# Refining a nanobody against a bacterial antitoxin

The target is an addiction module antitoxin from Pseudomonadota, or possibly one domain of it. The site of interest is mostly helical and mixes aromatic and small nonpolar side chains with several acidic ones.

Target sequence: MIKTSKFDAANYLKSPQAMADYLSEALATDDPEFICDALDTIARAKGMTQVAKETGLSRESLYKSLSGTTKPEFDTIRKVINSFGLRLVAEPIDKTEAA

The binder is a 122-residue nanobody (VHH), which at the outset cannot be placed on the target with confidence.

Starting nanobody: EVQLVESGGGVVQPGRSLRLSCAASGFTFSSYAMHWVRQAPGKGLEWIGNIFASGTTIYNPSLKSLVTISRDDSTNTLYLQMNSLRAEDTAIYYCARGKSPFSLDLSELDSWGKGTLVTVSS

The predicted pose of the binder on its target:
């Protein structure tokens, strides 16, 4: 039971490239609940205390914003993504690929 | 009901390659992220990697060069290709389903197969 941290796959989201790949998968679903879940997973991998510091949120507000049960402001989401070492970009939707 | 059945295990010599299969039934396989996890004798669980519904994979960095995960949604089958096997790769190999398309946390793997044993021995 206590050894779940060795097998916690979120701990493998330590590089910005791994975080970007994972978040991009969630973004491709275009489902805000899945997108929030991905952000929560990355934030837990990076450290909720550190993400809260960098975004200016309390840990409690950060948990709620990423829970999928609220509608956080875009500025909140932008700051969270930036705290991961990532920036937002826009890409056109490619309708020829199967999702 | 969800069923996951691993196959392809057995005794192999060091340096050889092995492909494991996981036959899935009882759910819409193409909609779920799928995972491989292993447990060596006397050790805890070790996550190998996953494959999302999209086909994108994330691997345990210590195993990344040795394994490849793939899926065939037309046959509801998950695969694990292992190359250059060593004695330390001896383990029970499990396939598992995530609760959501993006579950990475082991606590969010809600269905597990019974496992298939791989023994790497000369």
């Amino acid at each position: 039971m206590i050894k779940t941290s060795k097998f916690d796959a979120a701990n493998y989201l330590k590089s910005p490239q791994a975080m970007a790949d994972y978040l991009s998968e969630a973004l491709a679903t275009d489902d805000p609940e899945f997108i929030c879940d991905a952000l929560d997973t990355i934030a837990r991998a990076k450290g909720m205390t550190q993400v809260a510091k960098e975004t200016g949120l309390s840990r409690e507000s950060l948990y709620k914003s990423l829970s999928g049960t609220t509608k956080p402001e875009f500025d909140t989401i932008r700051k969270v993504i930036n705290s991961f070492g990532l920036r937002l970009v826009a890409e056109p939707i490619d309708k020829t690929e199967a999702a | 009901e969800v069923q996951l059945v691993e196959s392809g295990g057995g005794v192999v010599q060091p340096g050889r390659s092995l492909r494991l299969s996981c036959a899935a039934s009882g759910f819409t396989f193409s909609s779920y992220a799928m995972h491989w996890v292993r447990q060596a004798p006397g050790k805890g669980l070790e996550w190998i990697g996953n494959i999302f519904a999209s086909g994108t994979t994330i691997y345990n960095p210590s195993l990344k060069s040795l394994v490849t995960i793939s899926r065939d949604d037309s046959t509801n089958t998950l695969y694990l290709q292992m190359n250059s096997l060593r004695a330390e790769d001896t383990a029970i190999y499990y396939c598992a389903r995530g609760k959501s398309p993006f579950s990475l946390d082991l606590s969010e793997l809600d269905s597990w197969g019974k496992g298939t044993l791989v023994t790497v021995s000369s």

Residues are numbered sequentially along each chain, not by an antibody scheme. All structures and outcomes here come from structure prediction, not from measurement. Each mutant is made from the best design so far, called the baseline, and compared with it.

## 1. L106P

Predicted binding is essentially unchanged by L106P, in the nanobody's CDR3. Proline restricts the backbone more than leucine does, but neither version settles into a reliable position on the target, so there are no contacts to compare. The starting design remains the baseline.

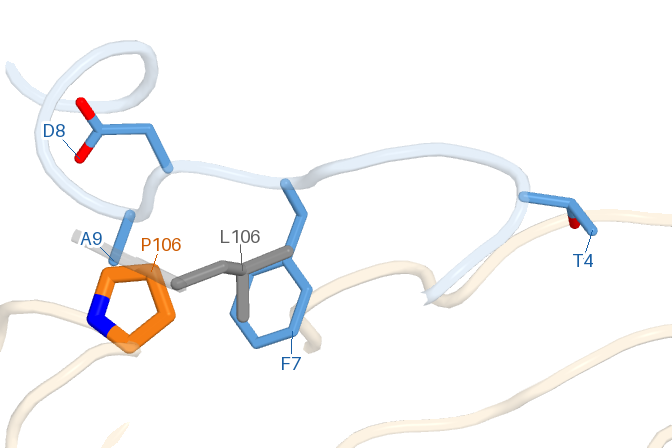
L106P is shown with the old side chain in gray, the new one in orange, and target residues T4, F7, D8 and A9 in blue. The close-ups each come from a single predicted structure, whose polar contacts are dashed; only those that persist from model to model count as bonds in the text.

## 2. L104Y

L104Y, also in CDR3, leaves predicted binding about where it was. With a larger, aromatic side chain in place of leucine, the nanobody's placement is still uncertain, and the change is set aside.

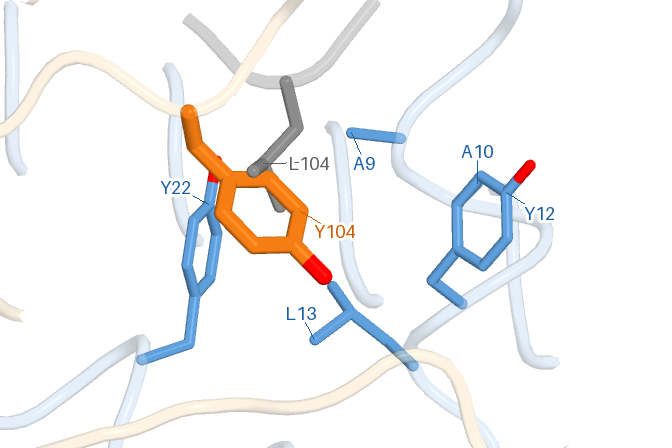
L104Y is shown with target residues A9, A10, Y12, L13 and Y22.

## 3. F102I

The CDR3 change F102I is predicted to strengthen binding greatly. The nanobody now takes a well-defined position, in which I102 rests against target A26, F34 and D37 and its backbone forms a hydrogen bond to target Y22.

A reasonable inference is that this patch accommodates a branched aliphatic side chain better than a broad, flat ring. The mutant becomes the baseline.

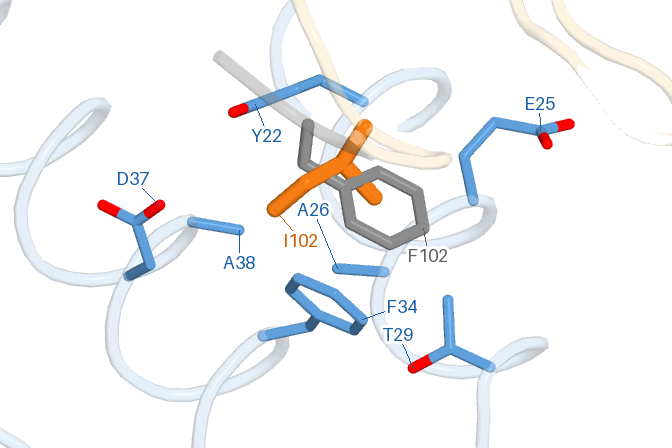
F102I is shown amid target residues including Y22, A26, F34 and D37.

## 4. S100H

S100H, two positions earlier in CDR3, is predicted to boost binding. Serine and histidine both lie against target F34, but histidine's ring may offer that aromatic side chain more surface.

The effects also reach further. Nanobody I58 gains contact with target L13, nanobody N60 meets target Y12, and I102 trades target D37 for E25. The benefit may therefore come partly from a better seating of the whole interface. S100H joins F102I in the baseline.

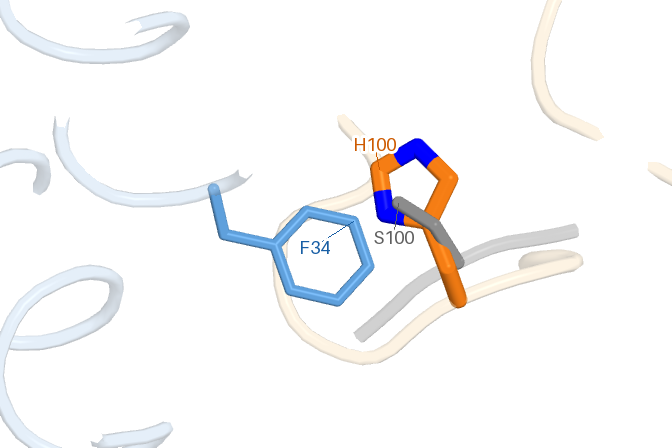
S100H is shown beside target F34.

## 5. F52V

In CDR2, F52V is predicted to weaken binding severely. The baseline's F52 lies against target Y22 and E25, whereas with valine no dependable arrangement of the complex emerges. Valine is probably too short to cover the surface that the ring spans, and F52 is kept.

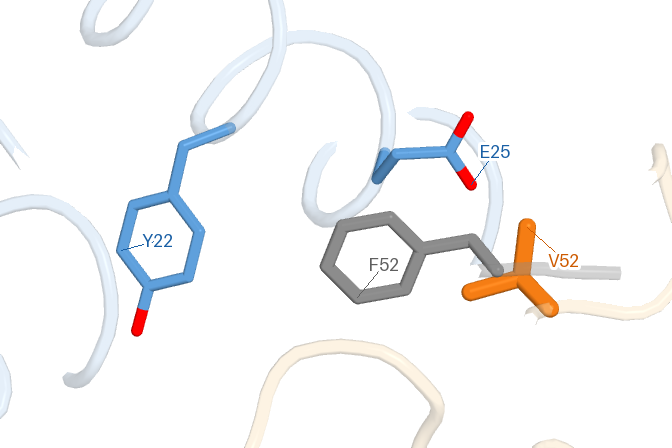
F52V is shown with target Y22 and E25.

## 6. F52L

The calculation strongly disfavors F52L. Leucine keeps the contact with target E25 but loses Y22, and the nanobody shifts. Its T56, I58 and P101 come away from target D21, L13 and T29, respectively.

Nanobody H100 gains a hydrogen bond to target D37, while nanobody D105 ends up near another negative charge, target D8. The phenyl ring seems to help set the orientation of the whole binder, and the baseline stands.

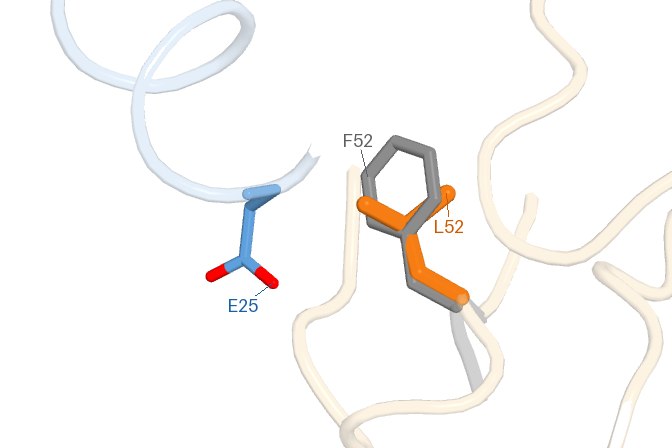
F52L is shown with target E25, the old binder laid onto the new pose.

## 7. F52I

Predicted binding is sharply reduced by F52I. As with valine, the nanobody can no longer be placed reliably once the ring that meets target Y22 and E25 is gone. The same substitution that helps at position 102 is rejected here, a reminder that a side chain's value depends on its surroundings.

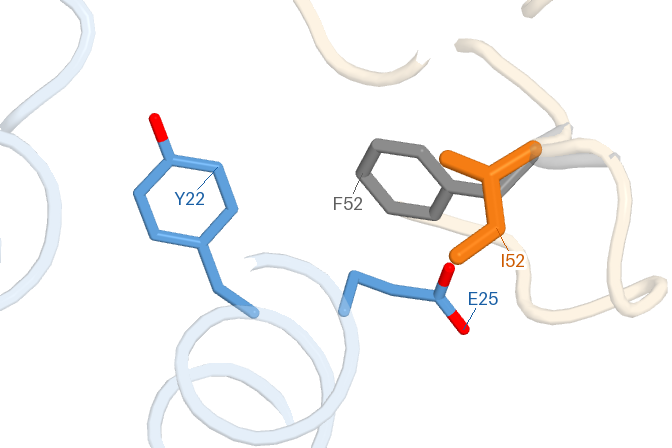
F52I is shown with target Y22 and E25, the mutant laid onto the earlier design's pose.

## 8. P101T

Back in CDR3, P101T is predicted to diminish binding greatly. Proline sits against target T29 and F34, which threonine only grazes. A new contact between framework W47 and target F7 does not compensate.

Proline probably supplies both a compact nonpolar surface and a backbone constraint that positions its neighbors, H100 and I102. It stays in the baseline.

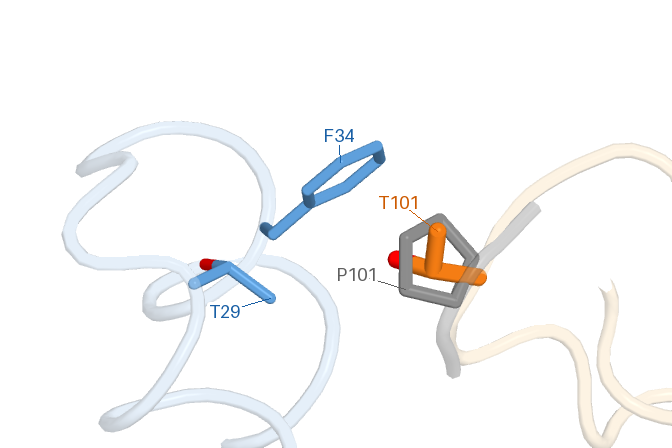
P101T is shown with target T29 and F34.

## 9. I102Y

I102Y is heavily disfavored by the calculation. Tyrosine retains the backbone hydrogen bond to target Y22 and the contacts with Y22, A26 and F34. It leaves target E25 and reaches D37, forming a hydrogen bond there. Elsewhere, nanobody Y94 and W112 meet target I2, and nanobody D105 loses target A9.

Taken with the original phenylalanine, this suggests that an aromatic ring fits poorly here even when it adds a hydrogen bond. I102 is retained.

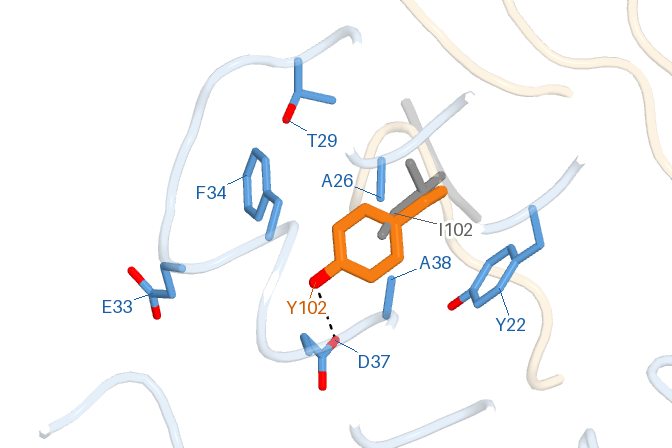
I102Y is shown amid target residues including Y22, A26, F34 and D37.

## 10. I102V

Predicted binding is much reduced with I102V. Valine, one carbon smaller than isoleucine, preserves the backbone hydrogen bond and still touches target E25, A26 and F34. It no longer packs against target Y22, however, and nanobody D105 loses target A9. Valine appears to underfill the space, and the change is dropped.

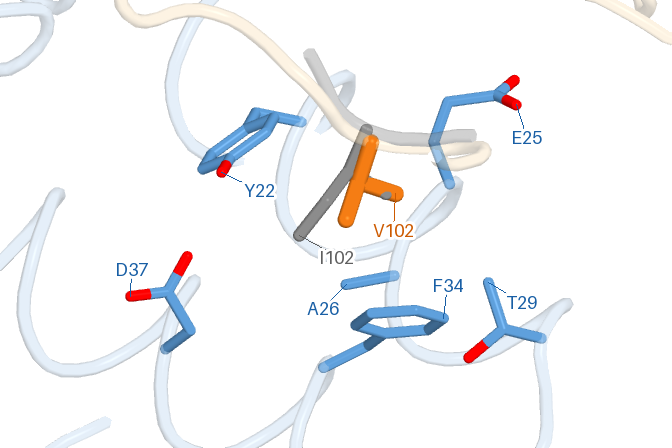
I102V is shown amid target residues including Y22, E25, A26 and F34.

## 11. I58Y

The CDR2 change I58Y is predicted to weaken binding substantially. Isoleucine contacts target L13 and Y22, whereas tyrosine meets target Y12 in a shifted complex. Nanobody W47 gains target F7, but nanobody T56, P101 and I102 lose their packing against target D21, T29 and Y22, respectively.

The larger ring may be unable to fit without displacing the binder. The baseline keeps I58.

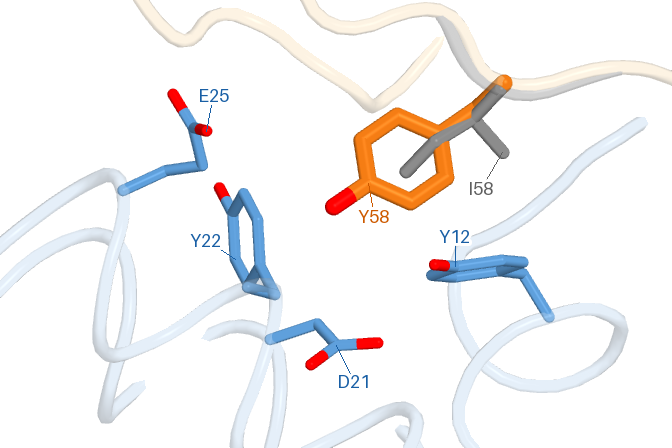
I58Y is shown with target Y12, D21, Y22 and E25, the old binder laid onto the new pose.

## 12. F52M

F52M greatly reduces predicted binding. Methionine reaches both of phenylalanine's partners, target Y22 and E25, yet the same three surrounding contacts are lost as with leucine. Nanobody D105 again approaches the like-charged target D8, and nanobody W47 picks up target F7.

Reach alone seems insufficient. All four replacements point to a need for a rigid, flat ring, and F52 stays.

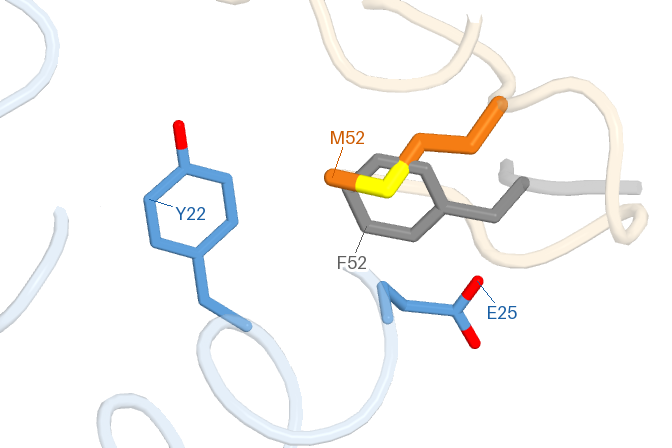
F52M is shown with target Y22 and E25.

## 13. I102L

I102L is predicted to diminish binding, though less than I102V or I102Y. Leucine makes the same backbone hydrogen bond and touches the same four target residues, so its own contacts do not explain the result.

Elsewhere, nanobody N60 loses target Y12 and nanobody P101 loses target T29. Moving the side chain's branch point may subtly alter how the binder sits. Isoleucine is kept.

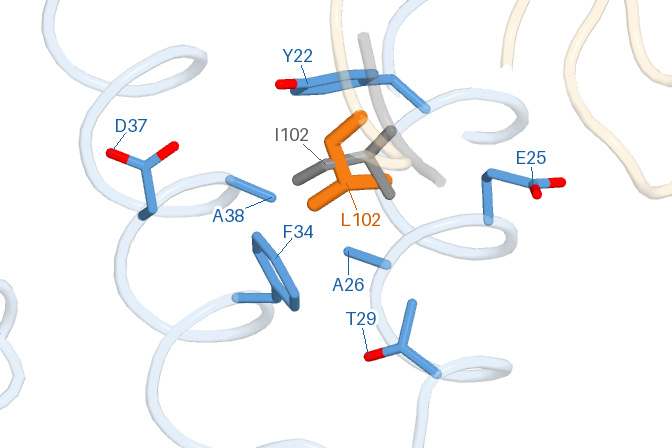
I102L is shown amid target residues including Y22, E25, A26 and F34.

## 14. P101M

The calculation disfavors P101M. Methionine maintains the contacts with target T29 and F34, while nanobody W47 gains target F7 and nanobody D105 loses target A9.

The penalty is smaller than for threonine, as might be expected if methionine replaces proline's nonpolar surface but not its backbone constraint. The baseline is unaltered.

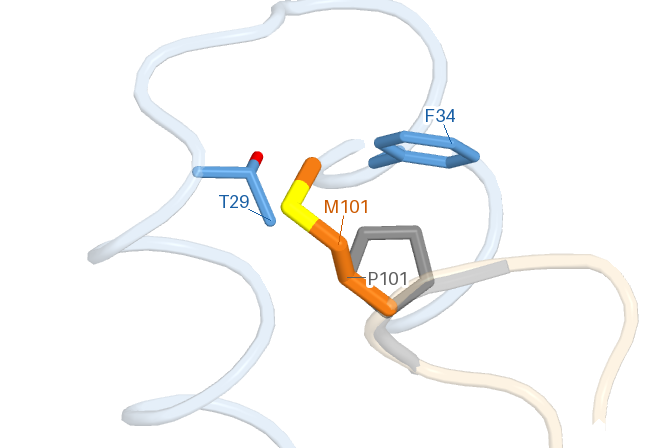
P101M is shown with target T29 and F34.

## 15. T56F

T56F, in CDR2, is predicted to weaken binding markedly. Threonine lies against target D21 and E25 and forms a hydrogen bond to E25. Phenylalanine touches both but has no hydroxyl to offer. The nanobody shifts, and its I58 and D105 lose target L13 and A9, respectively.

This acidic patch probably suits a small polar side chain better than a bulky hydrophobic one. T56 remains.

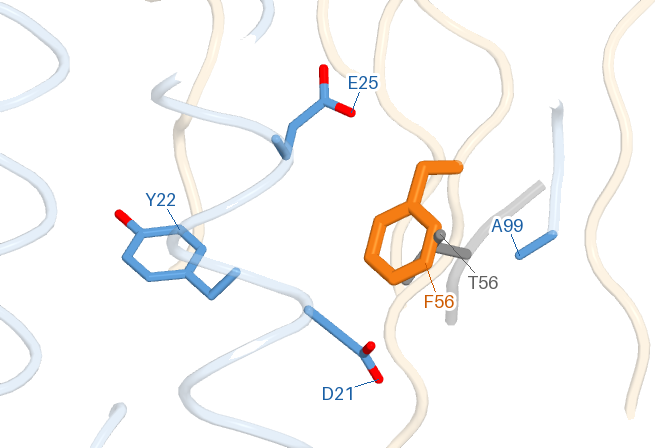
T56F is shown with target residues including D21, Y22 and E25.

## 16. D105G

Predicted binding is improved by the CDR3 change D105G. Aspartate rests against target A9, whereas glycine only brushes target D8 and Y12. The gains appear in its neighbors: nanobody L106 and S107 both form backbone hydrogen bonds to target D8, and S107 also meets target S5. Meanwhile, nanobody I58 and P101 give up target L13 and T29.

Removing a negative charge may let the loop approach target D8, and glycine's flexibility may help it settle there. This mutant cannot separate the two effects. It becomes the baseline.

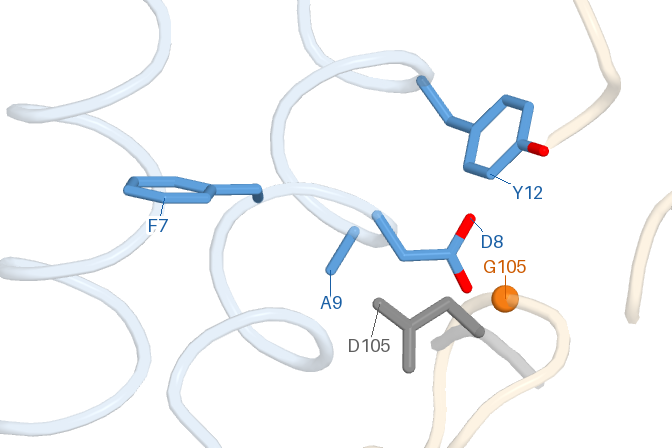
D105G is shown with target F7, D8, A9 and Y12.

## The resulting design

The best design carries F102I, S100H and D105G. Its interface is modelled with confidence, and its predicted binding is far stronger than that of the starting nanobody.

Final sequence: EVQLVESGGGVVQPGRSLRLSCAASGFTFSSYAMHWVRQAPGKGLEWIGNIFASGTTIYNPSLKSLVTISRDDSTNTLYLQMNSLRAEDTAIYYCARGKHPISLGLSELDSWGKGTLVTVSS

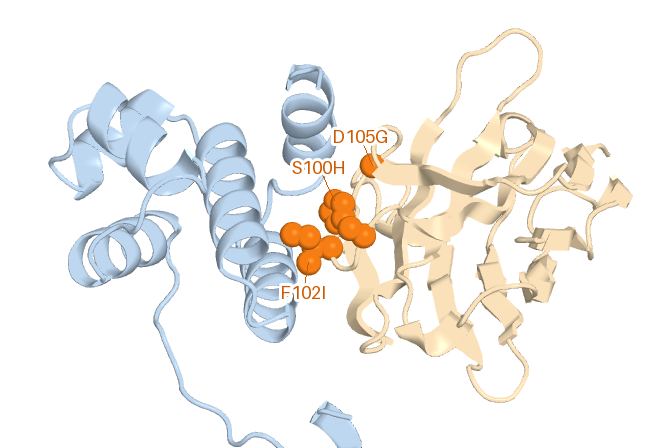
The whole final complex is shown with the target in pale blue, the binder in pale orange, and the side chains that differ from the start as orange spheres.

## What this target wants from a binder

The predictions favor a binder that fits closely around target Y22 and F34. In CDR3, they prefer isoleucine at 102, which touches both, supported by proline at 101 and histidine at 100 against target F34. In CDR2, they prefer phenylalanine at 52 and isoleucine at 58 against target Y22, with threonine at 56 hydrogen bonding to target E25. Glycine is favored over aspartate at 105, where the adjoining backbone engages target D8.

Other modelled contacts are less well tested. Nanobody S54 also hydrogen bonds to target E25, framework W47, N60 and P61 gather around target Y12, and nanobody L104 covers target A9, L13 and Y22. Nanobody E108 lies near target D37, a possible repulsion that no mutant probes.

The calculations argue against aliphatic replacements at binder position 52, aromatic rings at 56, 58 or 102, a shorter or differently branched side chain at 102, and the loss of proline at 101. At this site, they favor a precise match in shape over added bulk or hydrophobicity alone.